# Nanobody design review: Octopus mL53

The target is large ribosomal subunit protein mL53 from Octopus.

Target sequence: MAVTPVHITKQVIKRLSKVNLRPVKRIAFTFNPFVGDVISLRECLFHLNSRKILGTNPKVTMKVDVKSNLCDPVMEVNYNDDTTTLYKTKNLTSLEIIDNFLQNLDSKAVVEESPILTKKSKKRH

Starting nanobody, numbered sequentially along the chain: QVQLVESGGGLVQAGGSLRLSCTASGYISSRYDLAWYRQAPGKERELVAAILRGGIPAYADSVKGRFTISRDNTKNTVSLQMDSLKPEDTAVYYCNALERDGSFRPLDNFWGQGTQVTVSS

The two are predicted to dock like this:
Amino acid sequence: MAVTPVHITKQVIKRLSKVNLRPVKRIAFTFNPFVGDVISLRECLFHLNSRKILGTNPKVTMKVDVKSNLCDPVMEVNYNDDTTTLYKTKNLTSLEIIDNFLQNLDSKAVVEESPILTKKSKKRH
Amino acid sequence: QVQLVESGGGLVQAGGSLRLSCTASGYISSRYDLAWYRQAPGKERELVAAILRGGIPAYADSVKGRFTISRDNTKNTVSLQMDSLKPEDTAVYYCNALERDGSFRPLDNFWGQGTQVTVSS
């Protein structure tokens, strides 16, 4: 069953409601804005570029490279741990892109756990 | 229905500056991409600069650092400040407004008549 554009948008907004960009160093978008195969990239750019989401990491940079020629639309995420994920967005929905992005954020956020003090009795031998 | 009128074109020596202005006669919502294109004789029309939906500025590589696009919602205008002009910037410059729906699908597309910019060497 095909997913409607309104359903995809609602799910993207829902998925991003608690996003935290702390592990992210930079997100770069490269595309030609006048071809039709950039819709998913444009959705990601619009939603991720909101004040609320950017506010989760004041150091994150967003880079937008607009091309006049035929080019593959690309969203590239550079993380603070120097790893990089590249999304070739032409044949991906924005929801697919965002779901993968959030999975990557979750895996990198594991080292950001709050310190947990042992609150029970002291260790026993 | 939106009508777009460009102004500010002219003849300038290389290294000079011009400011193009585009005034819209109809409502331009936040859902519009606003752009400047240019077309030199015998060449295809090419994107120069845009204010993408959400207020996001974008520039072609050939003009980055030299051109600045801006929007004044109170005057319903979009402007292109062109500094450090080169002879290869010579072209007819067109204002464009492209409406997109909530899922970024293109809807109505409006073009101005164009304004000539000539940069002499």

All structures and binding effects here are a model's predictions, not measurements.

## CDR2 and CDR3 against the target's helical face

Given L52Y and I56T, the model expects greatly diminished binding. In the starting design, Leu52 rests against target Phe31 and Arg42, and Ile56 against target Leu45 and Asn49. The mutant has no reliable pose. Both edits bring hydroxyls to largely nonpolar contacts, a plausible cost, but their effects cannot be separated.

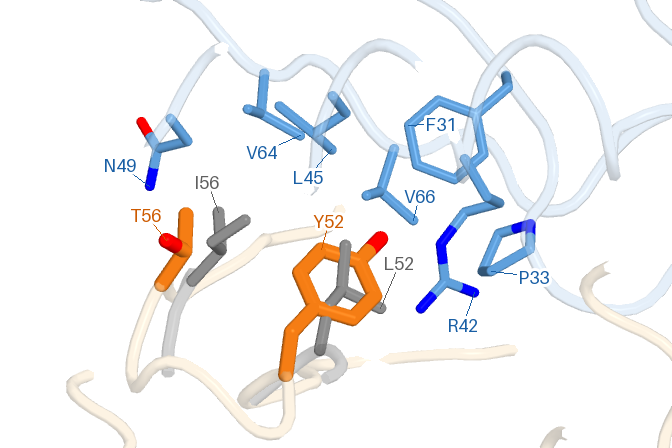
L52Y and I56T overlaid on the earlier pose near target Phe31, Arg42, Leu45 and Asn49, with old side chains gray, new ones orange and target residues blue. Only one of the repeated predictions is pictured each time, with dashes for its possible hydrogen bonds; some don't hold up in repeat predictions, and the text doesn't count them.

In the G54Y, F104M mutant, predicted recognition is far poorer than in the current lead, still the starting design. Gly54 only grazes target Phe46, while Phe104 lies across target Arg42, Glu43 and Phe46. No dependable pose emerges. Tyrosine may crowd the CDR2 turn, or flexible methionine may be a poor substitute for a flat ring.

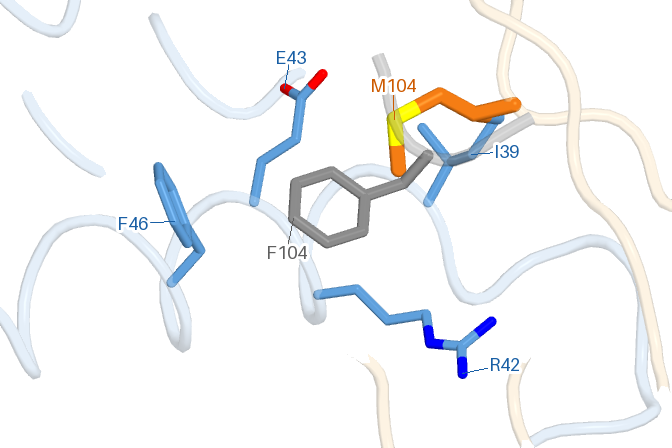
F104M beside target Ile39, Arg42, Glu43 and Phe46.

P57L and S103Y together yield a tighter predicted binder. Ser103 hydrogen-bonds to the backbone of target Pro5, whereas Tyr103 spreads over target Pro5, Val6 and Thr9. Pro57 skims target Val64, and Leu57 has no lasting contact. Binder Asp61 loses its salt bridge to target Lys67. Either broader packing or a CDR2 backbone freed of proline could be responsible. This mutant becomes the current lead.

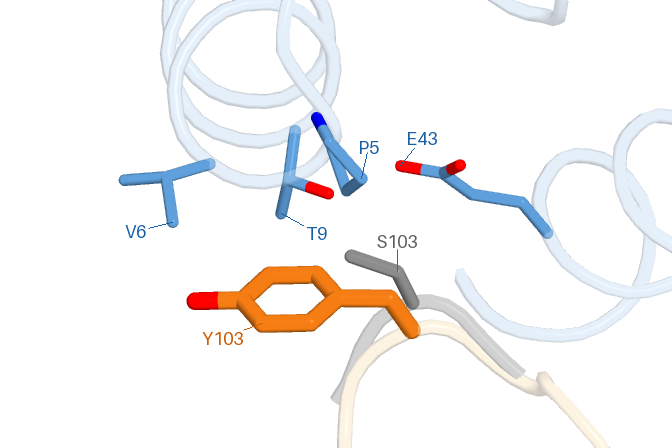
S103Y beside target Pro5, Val6, Thr9 and Glu43.

On its own, I56V seems to hurt predicted binding. Ile56 touches target Leu45 and Asn49; valine, one carbon shorter, keeps Leu45 but trades Asn49 for Val64. The lost reach may matter in this background, and the edit is set aside.

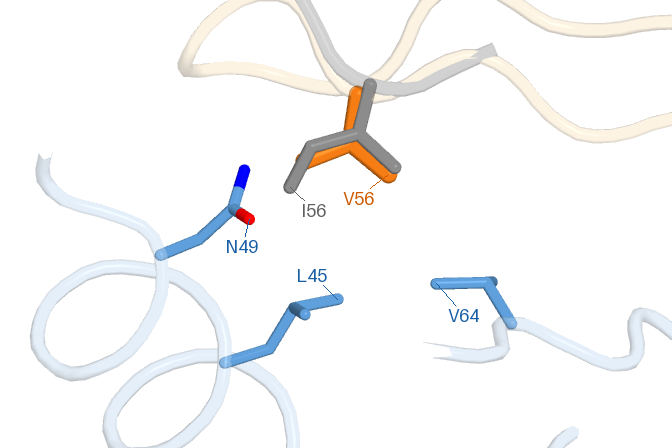
I56V beside target Leu45, Asn49 and Val64.

With I56V and R100L combined, the design is predicted to bind better. Arg100 hydrogen-bonds to the backbone of target Pro33 but brings its positive charge close to target Arg42. Leu100 instead lies against Arg42, and Val56 now retains both target Leu45 and Asn49. Binder Asn109 gains target Phe34, while Leu47 loses its backbone hydrogen bond to target Ser68 and Leu52 leaves Arg42. Since I56V alone is unfavorable, R100L probably drives the gain by relieving repulsion. Both edits join the current lead.

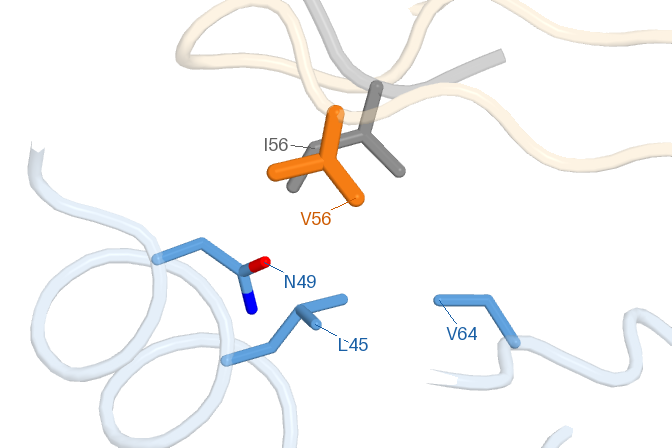
I56V beside target Leu45, Asn49 and Val64.

## The target's N-terminus and the strand at Val64

Given Y103G, the model expects improved binding. Tyr103 covers target Pro5 and Val6, and glycine makes no consistent contact. Binder Pro106 gains target Phe34, while Arg53 eases away from target Phe46. The N-terminal contact thus looks dispensable, and glycine may let CDR3 settle better. The edit is carried forward.

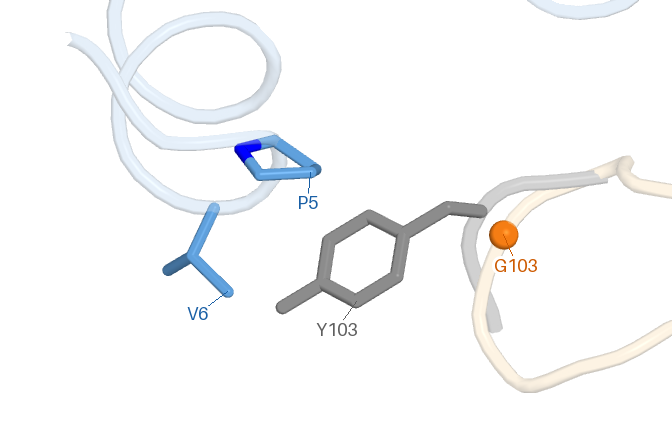
Y103G beside target Pro5 and Val6.

In the A58G mutant, predicted recognition is far poorer than in the current lead. The alanine methyl sits against target Val64, whereas glycine merely brushes Val64 and Val66. Binder Tyr59 gains a backbone hydrogen bond with Val64, and Leu47 gains target Pro33 and takes over the Ser68 hydrogen bond from binder Arg45. However, binder Asp61 loses its salt bridge to target Lys63, and Asn96 leaves target Phe34. The methyl may act as a spacer that positions the framework.

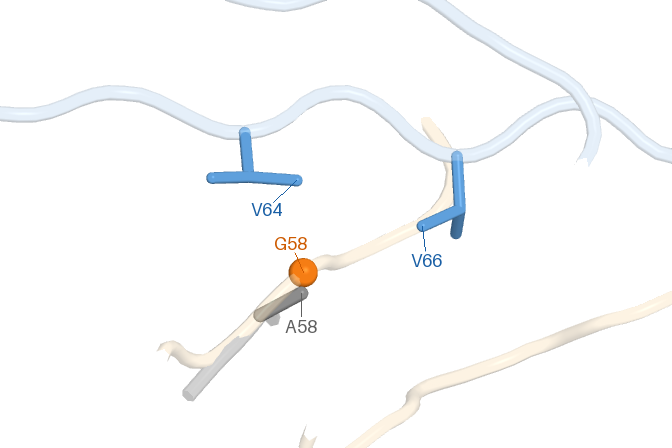
A58G beside target Val64 and Val66.

Restoring the original residues with V56I and G103S yields a looser predicted binder. Ile56 meets target Leu45 and Asn49 as valine does, and Ser103 touches and hydrogen-bonds to target Pro5 again. The pose shifts: binder Arg53 regains target Phe46 and Leu47 regains target Pro33 and Ser68, but the binder's links from Arg45 to Ser68, Ala58 to Val64 and Asp61 to Lys63 disappear. Either edit could be responsible.

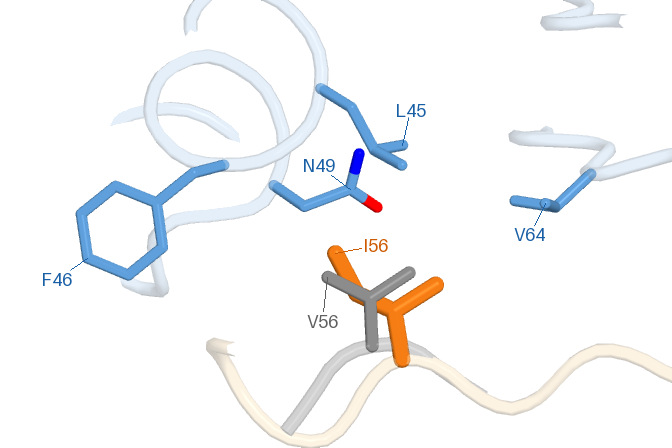
V56I beside target Leu45, Phe46, Asn49 and Val64.

## Around target Phe34 and Arg42

L98M with F104N seems to hurt predicted binding severely, leaving no trustworthy pose. In the current lead, Leu98 nestles against target Pro33 and Phe34, and Phe104 covers the target helix. Small, polar asparagine probably cannot replace that ring, though the more flexible Met98 may share the blame.

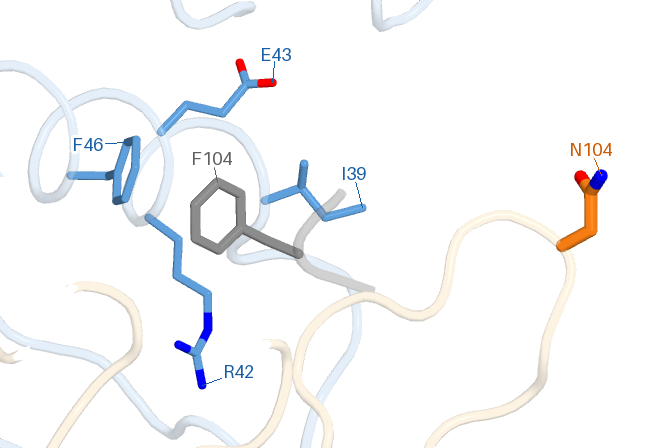
F104N overlaid on the earlier pose near target Ile39, Arg42, Glu43 and Phe46.

The N109D mutant is predicted to bind about the same. Aspartate is nearly the shape of asparagine and keeps its contact with target Phe34, suggesting that this position tolerates a negative charge. The current lead keeps Asn109.

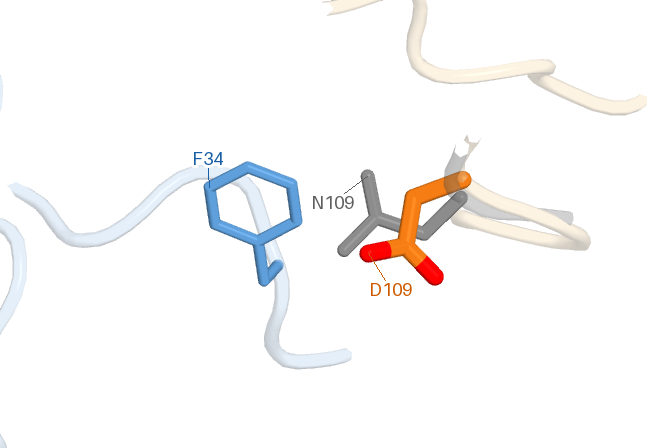
N109D beside target Phe34.

Given D33I and L57G, the model expects sharply diminished binding and cannot place the nanobody with confidence. Binder Asp33 forms a salt bridge with target Arg42, which isoleucine cannot make. Leu57 only skims target Val64, so the missing charge is the likelier cause, although glycine could also loosen CDR2.

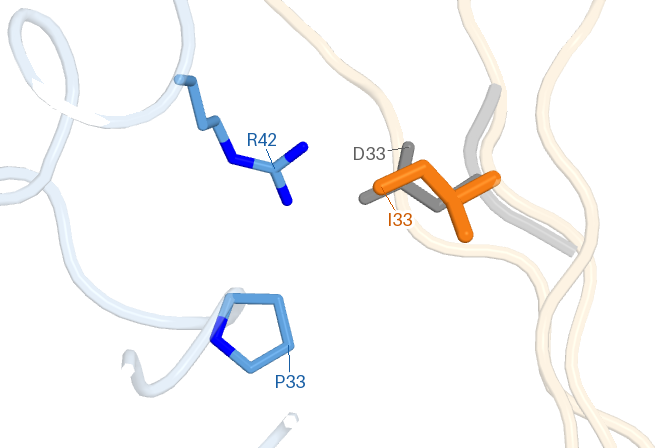
D33I overlaid on the earlier pose near target Pro33 and Arg42.

In the F104G, N109S mutant, predicted recognition is poorer. The packing of Phe104 against target Arg42, Glu43 and Phe46 dwindles to glancing contact with Ile39 and Arg42, and Ser109 scarcely reaches target Phe34. Both edits remove contact surface, which probably explains the decline. The contacts do not explain why this pair costs less than the earlier pairs replacing Phe104.

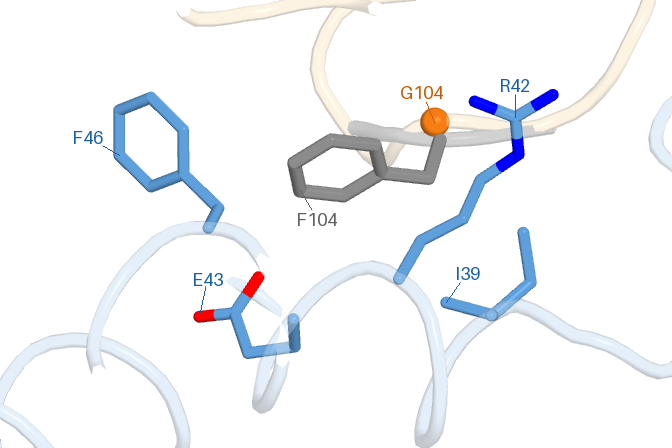
F104G beside target Ile39, Arg42, Glu43 and Phe46.

V56H and F104D yield a much looser predicted binder with no settled pose. Histidine puts a larger, polar ring where Val56 meets target Leu45 and Asn49. Aspartate at 104 might seem to suit target Arg42, but it gives up the aromatic surface and could repel target Glu43. Neither edit is isolated.

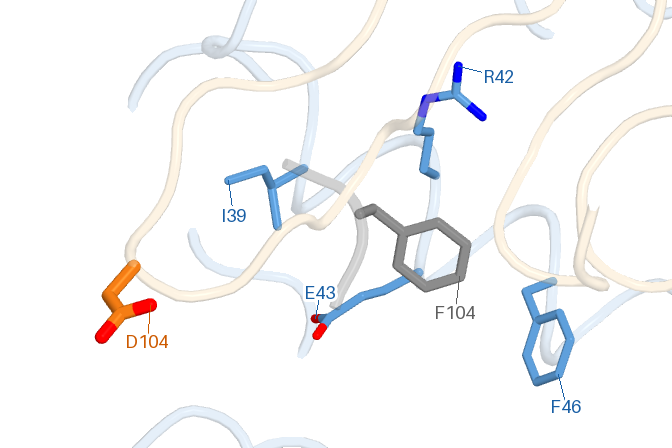
F104D overlaid on the earlier pose near target Ile39, Arg42, Glu43 and Phe46.

## CDR2 and the edges of the helical face

G54S with A58Y seems to hurt predicted binding badly, and no credible pose remains. Gly54 lies at the edge of target Phe46, and Ala58 fits against target Val64. Tyrosine may be too large for that space, while serine may restrict a turn that relies on glycine.

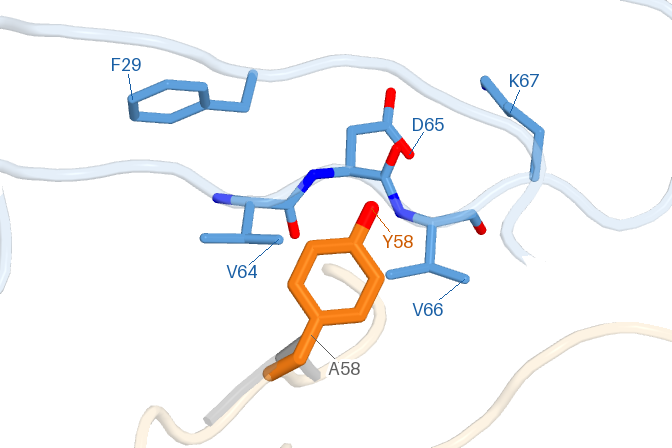
A58Y overlaid on the earlier pose near target Phe29, Val64, Asp65, Val66 and Lys67.

The D33M, R105F mutant is predicted to bind far worse, again without a reliable pose. It removes the Asp33 salt bridge to target Arg42 and replaces Arg105, which leans on target Ile39. Phenylalanine could in principle suit isoleucine, so suspicion again falls on the lost acid, without proof.

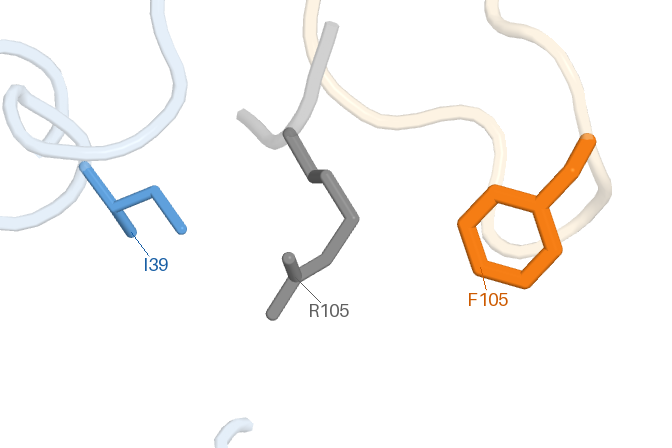
R105F overlaid on the earlier pose near target Ile39.

Given L52W and R53F, the model expects greatly diminished binding. Leu52 touches target Phe31; tryptophan extends to target Pro33, Leu45, Val64 and Val66 as well. Phe53 lies against target Phe46, which Arg53 only grazes. Yet binder Arg45 loses its hydrogen bond to target Ser68, and Leu98 leaves target Pro33. The added bulk may wedge the surfaces apart elsewhere, so more contact need not mean a better fit.

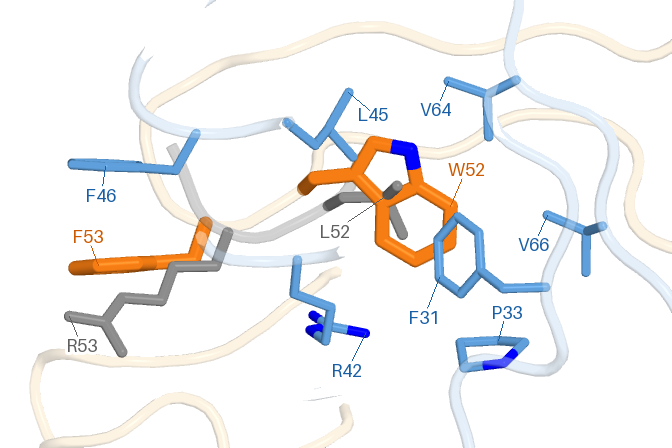
L52W and R53F beside target Phe31, Pro33, Leu45, Phe46, Val64 and Val66.

## The base of CDR3 and the framework face

In the N96I mutant, predicted recognition is far poorer. Asn96 touches target Phe34, but isoleucine, though more hydrophobic, fails to hold that contact. Binder Leu47 gains target Pro33 and Ser68, and Ala58 gains target Val66, while the binder's links from Arg45 to Ser68, Asp61 to Lys63 and Leu98 to Pro33 are lost. The branched side chain may disturb how Phe34 is seated.

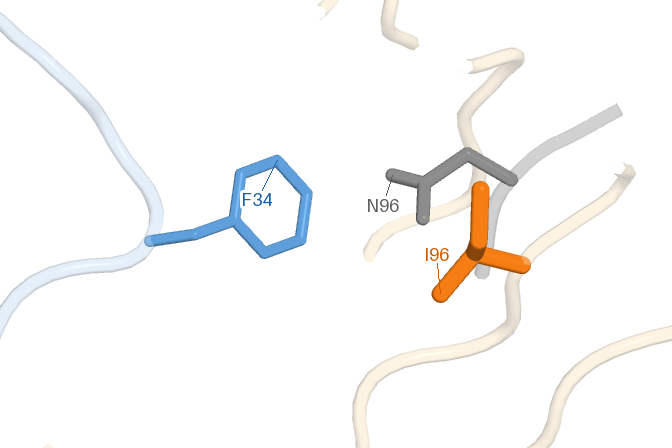
N96I beside target Phe34.

A58Y and N96Y yield a much looser predicted binder. Tyr58 exchanges alanine's contact with target Val64 for packing and a backbone hydrogen bond at Val66, while Tyr96 keeps target Phe34. The pose shifts, bringing binder Asp33, Ala35 and Leu47 onto Phe34 but breaking the binder's links from Arg45 to Ser68, Val56 to Asn49 and Asp61 to Lys63. The larger rings appear to force a less favorable arrangement.

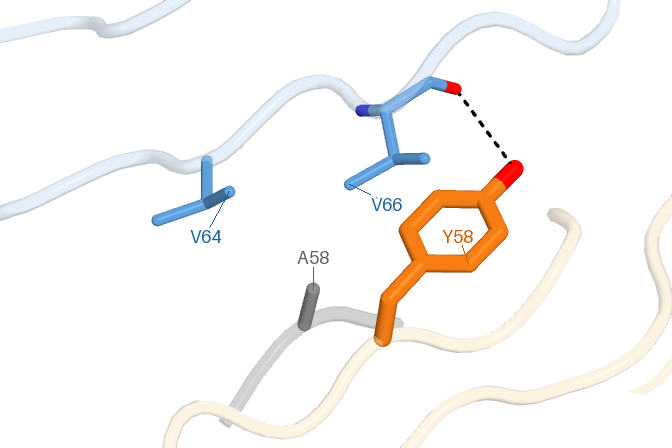
A58Y beside target Val64 and Val66.

## The whole interface

The best design carries I56V, P57L, R100L and S103G, the last reached by way of tyrosine. It is predicted to bind far better than the start, with a confidently modelled interface.

Its sequence: QVQLVESGGGLVQAGGSLRLSCTASGYISSRYDLAWYRQAPGKERELVAAILRGGVLAYADSVKGRFTISRDNTKNTVSLQMDSLKPEDTAVYYCNALELDGGFRPLDNFWGQGTQVTVSS

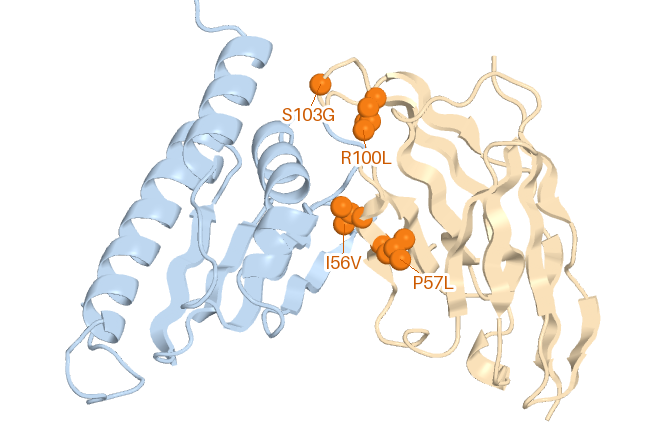
The final complex, with the target pale blue, the binder pale orange and side chains that differ from the start as orange spheres.

## What the target wants

The predictions favor a close-fitting enclosure for target Phe34, formed by binder Tyr37, Asn96, Leu98, Pro106, Asn109 and Trp111. Asparagine is preferred to isoleucine at 96, while 109 also accepts aspartate.

Around target Arg42, they favor an acid at binder position 33, leucine rather than a positive charge at 100, and phenylalanine at 104, which also covers Glu43 and Phe46. Every mutant replacing Asp33 or Phe104 fares worse, though each includes a second edit. Glycine is favored over tyrosine at 103, despite giving up the target's N-terminus.

In CDR2, they favor modest aliphatic side chains: Leu52 against target Phe31, Val56 against Leu45 and Asn49 (when accompanied by Leu100), and Ala58 against Val64. The framework's Arg45 hydrogen bond to target Ser68 and Asp61 salt bridge to target Lys63 are worth watching, since several poorer mutants lose both.

The predictions argue against adding bulky aromatics to CDR2, removing the Ala58 methyl, or pursuing extra contacts that displace the rest of the interface.